Improving a minibinder against a HEPN domain-containing protein

The target is a HEPN domain-containing protein, with the sequence: MIKIEIAEHINQYEYNEKVIEWCQSSEFPYYDWVIIITFYSALHKIDCCLHQIGLTDRDITSFRNEAKYGHQARNYEVMLNFKEIKQDYITLYTECRKLRYDQYKLNDISKEDLESFINIWYNKIKPFSLSKRSNSSKEIKRRRYKRKI

The starting binder has the sequence: MTEEERAIKLKKDVLEYMALHYHDDDGQDAEDFVDEMINNKGYTEEEVKEALKEIIEFYEAFRKENQ

All structures and outcomes here are computed rather than measured, so every statement about binding is a prediction drawn from a modelled interface.

Which way does predicted binding move with arginine in place of the binder's Lys9, histidine in place of Leu20 and glycine in place of His21? Upward, and this variant becomes the baseline. Lys9 sits close to the target's positively charged Arg100, whereas Arg9 only grazes it, which may ease repulsion. His20 keeps leucine's packing on target Tyr40 and its backbone hydrogen bond to His44, and position 21 still just brushes target Gln12. No single mutation can take the credit.

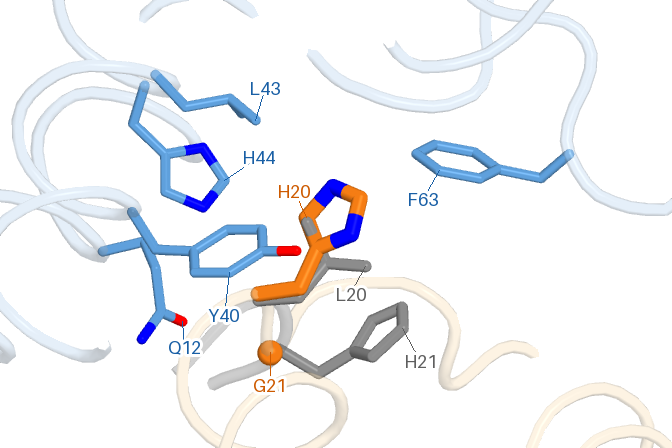
Histidine in place of Leu20 and glycine in place of His21 near Gln12, Tyr40 and His44, with old side chains gray, new ones orange and target residues blue. Only one of the repeated predictions is pictured each time, with dashes for its possible hydrogen bonds; a bond that most other predictions lack is treated as absent in the text.

Does it hurt to put valine in place of Leu15, glutamate in place of Phe33 and tryptophan in place of Ile55? Yes, predicted binding falls sharply, and the baseline stays. In the baseline, Leu15 rests on the target's Trp33, Ile36 and Ile37, and Ile55 also leans on Trp33. The binder's Phe33 has no steady target contact but may support the fold. The variant has no reliable docked structure, leaving the cause open.

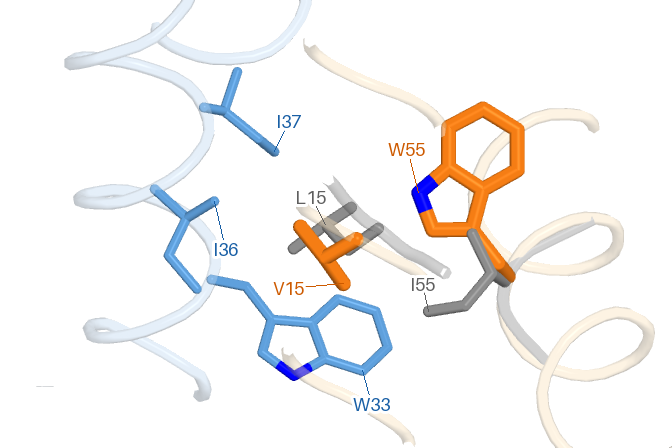
Valine in place of Leu15 and tryptophan in place of Ile55, beside target Trp33, Ile36 and Ile37.

Is predicted binding stronger or weaker with threonine in place of Glu16, leucine in place of Tyr22 and alanine in place of Phe58? Much weaker, with no convincing placement on the target. Glu16 normally forms a salt bridge with target Arg100, and Tyr22 lies against target Ile4, His9 and His44. Phe58, in the third helix, covers a broad hydrophobic patch including target Val19, Trp22, Trp33 and Ile37, which alanine is probably too small to fill.

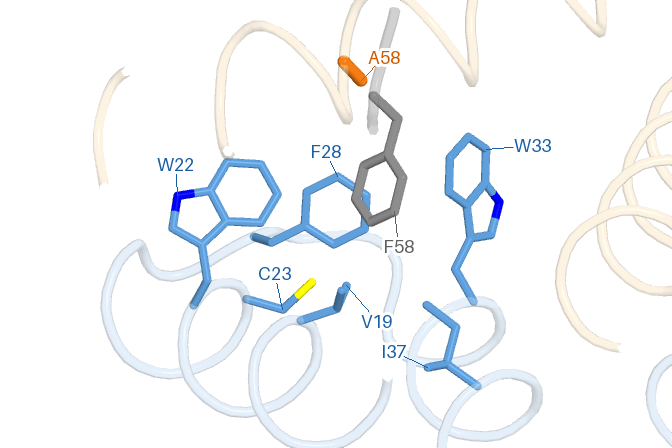
Alanine in place of Phe58, overlaid on the baseline's pose near target Val19, Trp22, Trp33 and Ile37.

Does a variant with phenylalanine in place of Arg9, proline in place of Glu36 and methionine in place of Lys41 outperform the baseline? No, it is predicted to underperform. Phe9 gains packing on target Arg100 and Gln103, but binder Tyr22 loses target His44. Positions 36 and 41 make no lasting target contact, though proline, which cannot donate a backbone hydrogen bond, may disturb the second helix.

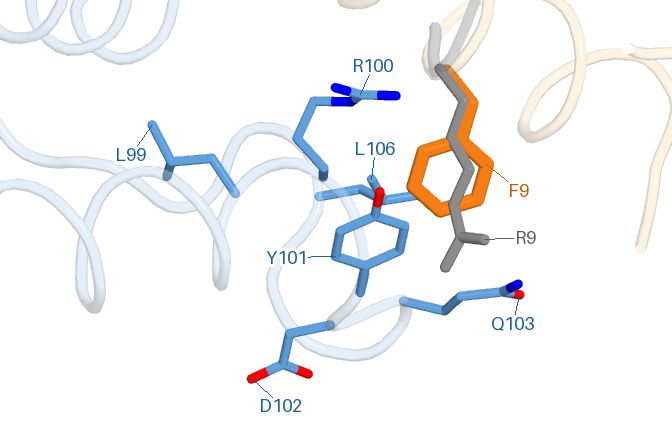
Phenylalanine in place of Arg9, near target Arg100, Gln103 and Leu106.

How does the computed favourability of binding respond to glutamine in place of Asp25, isoleucine in place of Asp29 and leucine in place of Phe62? It drops steeply. Only position 62 has steady target contacts. Phenylalanine there spans the target's Tyr15, Lys18, Val19 and Trp22, while leucine reaches just the last two. Binder Phe58 and Ala61 also lose target Trp22, suggesting that the ring helps seat the third helix.

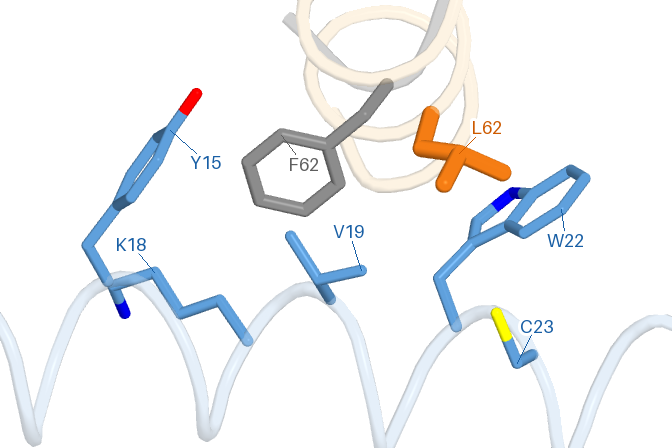
Leucine in place of Phe62, beside target Tyr15, Lys18, Val19 and Trp22.

Suppose you might order a variant with glutamate in place of Ile8, histidine in place of Tyr22 and leucine in place of Phe58: should you expect better or worse binding? Far worse, by prediction. Glu8 still meets target Leu106, but sets a charge against a hydrocarbon side chain. His22 keeps none of tyrosine's contacts, and Leu58 gives up target Cys23 and Ile37. New contacts elsewhere apparently fail to compensate.

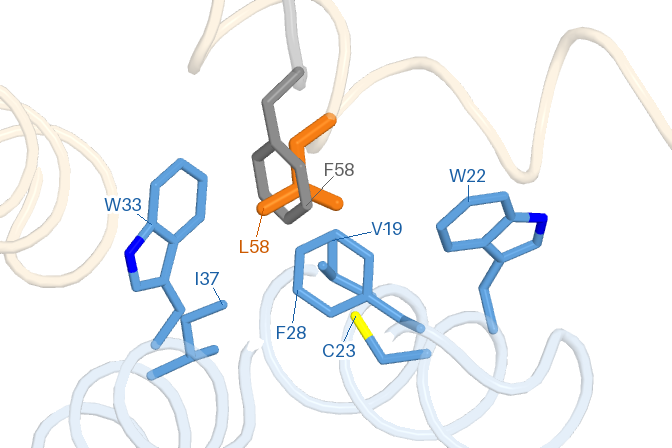
Leucine in place of Phe58, among target Val19, Trp22, Cys23, Trp33 and Ile37.

In which direction do aspartate in place of Glu5, valine in place of Ala19 and lysine in place of Glu65 push predicted binding? Sharply downward. Ala19 nestles against target Ile37 and Tyr40, with a backbone hydrogen bond to Asn16. Val19 loses Ile37 and bonds to target His44 instead, perhaps because its branched side chain needs more room. Lys65 lacks glutamate's hydrogen bond to target Trp22, and Asp5 loses a faint contact with target Gln103.

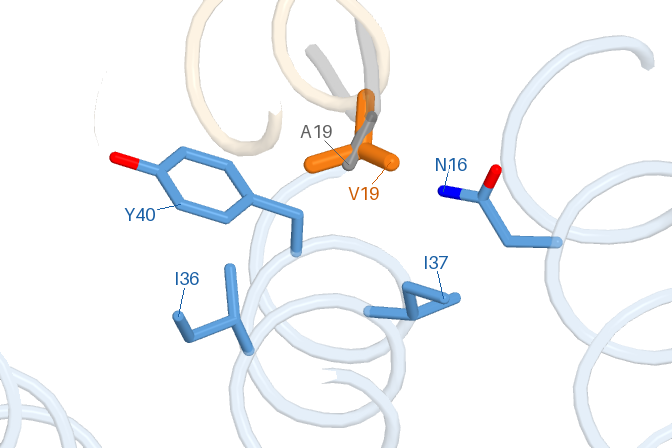
Valine in place of Ala19, near target Asn16, Ile37 and Tyr40.

Is any harm done by leucine in place of Glu5, glutamate in place of Arg9 and glutamine in place of Glu16? No, predicted binding is essentially unchanged, and the baseline stands. Gln16 keeps the packing on target Tyr40 and Arg100, trading the salt bridge for a hydrogen bond to Arg100. Glu9 forms a new salt bridge with target Lys105, while Leu5 makes no steady contact. Gains and losses may cancel.

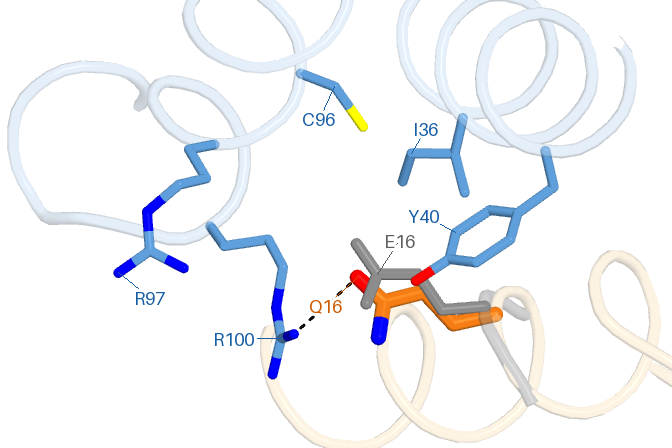
Glutamine in place of Glu16, beside target Tyr40 and Arg100.

Which word fits predicted binding with alanine in place of Lys11, tyrosine in place of Ala19 and leucine in place of Tyr59: stronger or weaker? Weaker, by a wide margin, and no trustworthy complex emerges. In the baseline, Lys11 only skims target Trp33, and Tyr59 rests on target Tyr15. Tyrosine may overcrowd the snug site at position 19, although the other mutations could contribute.

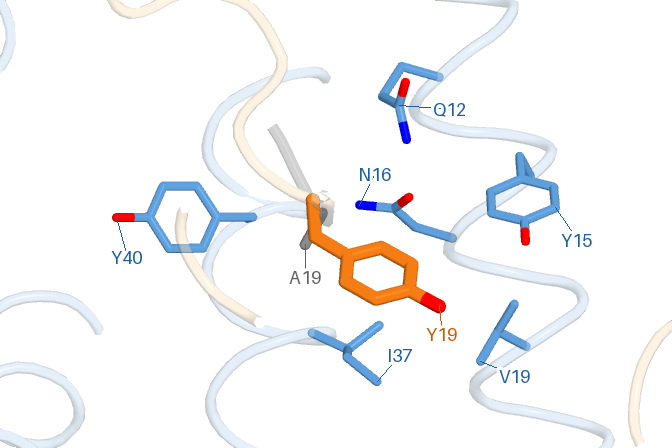
Tyrosine in place of Ala19, near target Asn16, Ile37 and Tyr40.

Can serine in place of Leu15, lysine in place of Phe62 and glutamine in place of Glu65 beat the baseline? No, this variant is predicted to fall far short, and its position on the target is uncertain. Serine and lysine bring polar groups to sites that packed on target Trp33 and Trp22 respectively, a likely poor match. Glu65's hydrogen bond to Trp22 may suffer too.

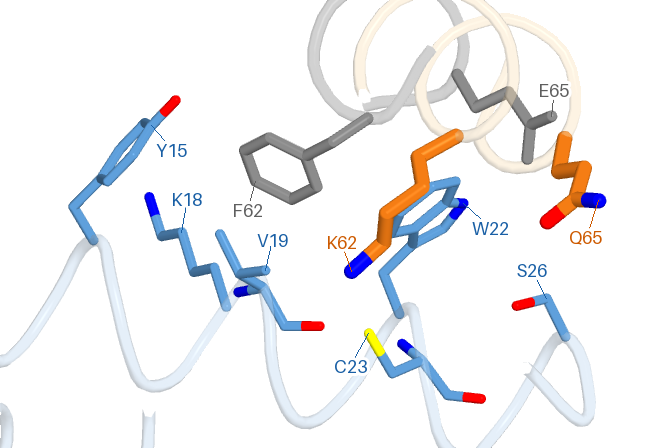
Lysine in place of Phe62 and glutamine in place of Glu65, overlaid on the baseline's pose near target Tyr15, Lys18 and Trp22.

What happens to the modelled favourability of binding with phenylalanine in place of Leu15, asparagine in place of Gly21 and tyrosine in place of Phe62? It goes down greatly, and the binder finds no dependable pose. Phe15 might be too bulky against target Trp33, Ile36 and Ile37, the hydroxyl of Tyr62 might lack a partner, or the loop might prefer glycine's flexibility. These possibilities cannot be separated.

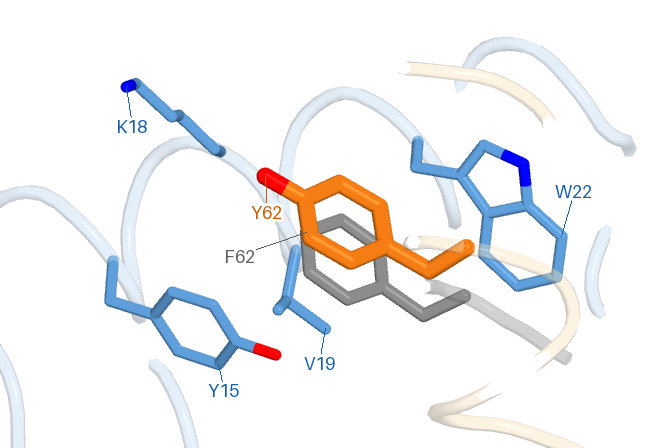
Tyrosine in place of Phe62, beside target Tyr15, Lys18, Val19 and Trp22.

Before ordering a variant with tyrosine in place of Asp32, tryptophan in place of Tyr59 and methionine in place of Arg63, would you expect it to bind better or worse? Much worse, according to the prediction, with no credible bound arrangement. In the baseline, Tyr59 packs on target Tyr15, Arg63 just grazes it, and binder Asp32 has no steady target contact. These modest contacts do not explain so large a drop.

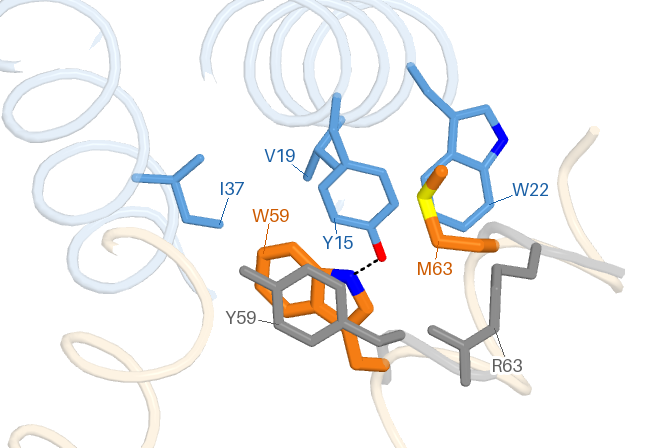
Tryptophan in place of Tyr59 and methionine in place of Arg63, near target Tyr15 and Val19.

Where does predicted binding go with tyrosine in place of Arg9, leucine in place of Glu16 and methionine in place of Asn66? A long way down. Leu16 still packs on target Tyr40 and Arg100 but cannot hydrogen bond to the arginine, as glutamine does in the earlier variant. Met66 loses asparagine's contact with target Trp22, binder Glu65 loses its hydrogen bond there, and Tyr9 makes only glancing contacts. The missing polar bonds plausibly contribute.

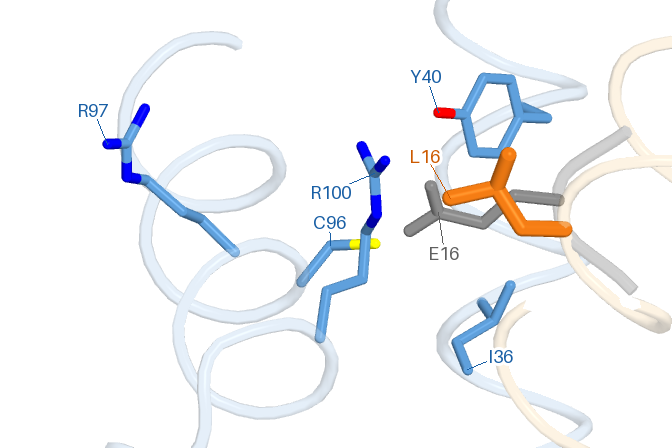
Leucine in place of Glu16, beside target Tyr40 and Arg100.

Do serine in place of Asp29, tryptophan in place of Phe62 and aspartate in place of Glu65 hurt? Yes, predicted binding declines. Trp62 meets the same target residues as phenylalanine, Asp65 retains the hydrogen bond to target Trp22, and position 29 stays clear of the target. The contacts offer no obvious reason for the loss.

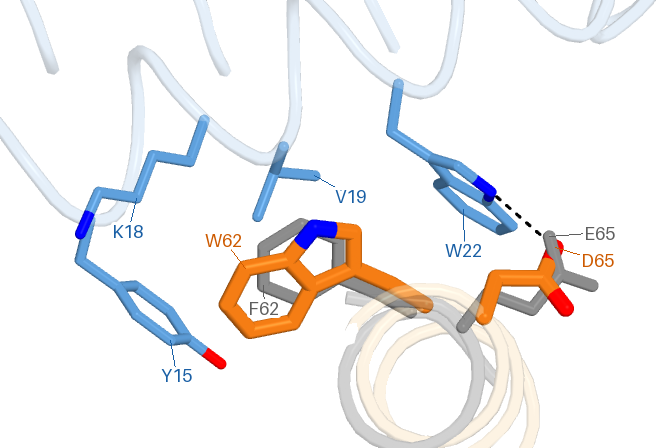
Tryptophan in place of Phe62 and aspartate in place of Glu65, near target Tyr15, Lys18 and Trp22.

Stronger or weaker: what is predicted for tyrosine in place of Lys12, valine in place of Leu15 and lysine in place of Ala61? Stronger, and this variant becomes the baseline. Tyr12 exchanges lysine's salt bridge with target Asp32 for a hydrogen bond and gives up a bond to the backbone of target Leu99. Its ring keeps the packing on target Ile36 and Arg100 and adds Asp32, Trp33 and Leu99, a plausible source of the gain. Val15 keeps leucine's partners, so valine is tolerated in this setting, and Lys61 still lies on target Trp22.

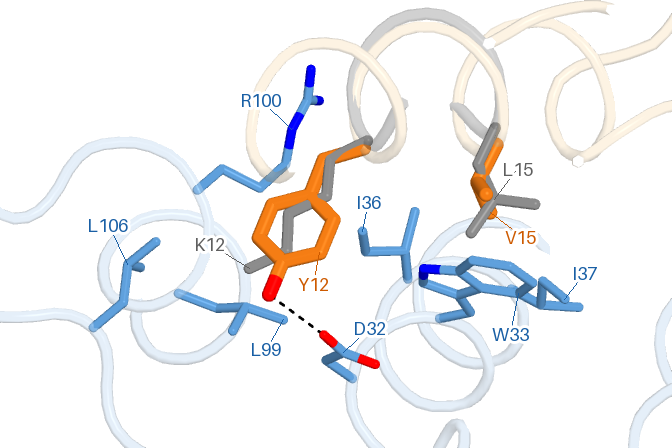
Tyrosine in place of Lys12 and valine in place of Leu15, near target Asp32, Trp33, Ile36 and Arg100.

Does a variant with histidine in place of Met18, glycine in place of His20 and glutamine in place of Lys53 outperform this baseline? No, its predicted binding is poorer. Gly20 keeps the backbone hydrogen bond to target His44 but has no side chain to lay on Tyr40 and Phe63, which may be why the binder shifts. His18 gains a backbone hydrogen bond to target Gln12, and position 53 has no steady contact.

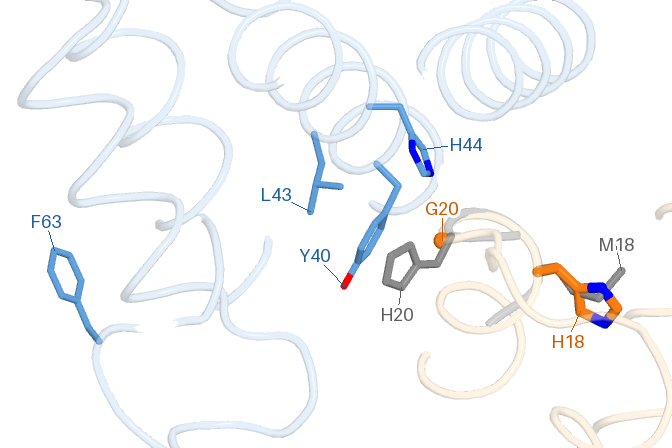
Glycine in place of His20 and histidine in place of Met18, near target Tyr40, His44 and Phe63.

The best design carries Arg9, Tyr12, Val15, His20, Gly21 and Lys61. It has a confidently modelled interface and is predicted to bind far better than the starting binder. Its sequence is: MTEEERAIRLKYDVVEYMAHGYHDDDGQDAEDFVDEMINNKGYTEEEVKEALKEIIEFYEKFRKENQ

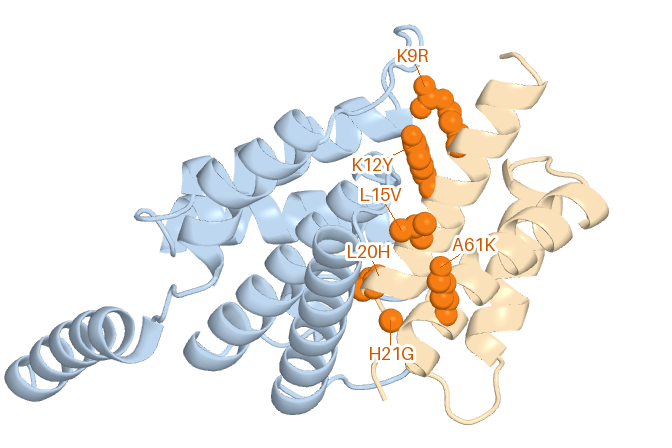
The whole final complex, with the target pale blue, the binder pale orange and side chains that differ from the start as orange spheres.

Because mutations come in groups, the lessons for each position are inferences. Along the binder's first helix, the predictions favor tyrosine at 12, bridging target Asp32, Trp33 and Arg100, and valine or leucine at 15 against Trp33, Ile36 and Ile37. They favor acidic Asp13 and a hydrogen-bonding glutamate or glutamine at 16 facing target Arg100, a small alanine at 19, and a side chain such as histidine at 20 to cover target Tyr40. In the third helix, they favor phenylalanine at 58 and 62 over target Val19 and Trp22, tyrosine at 59 against target Tyr15, and glutamate at 65 bonding to Trp22.

The predictions argue against replacing either phenylalanine or the binder's Tyr22, enlarging position 19, stripping the side chain from 20, removing the polar group at 16, or putting proline in a helix.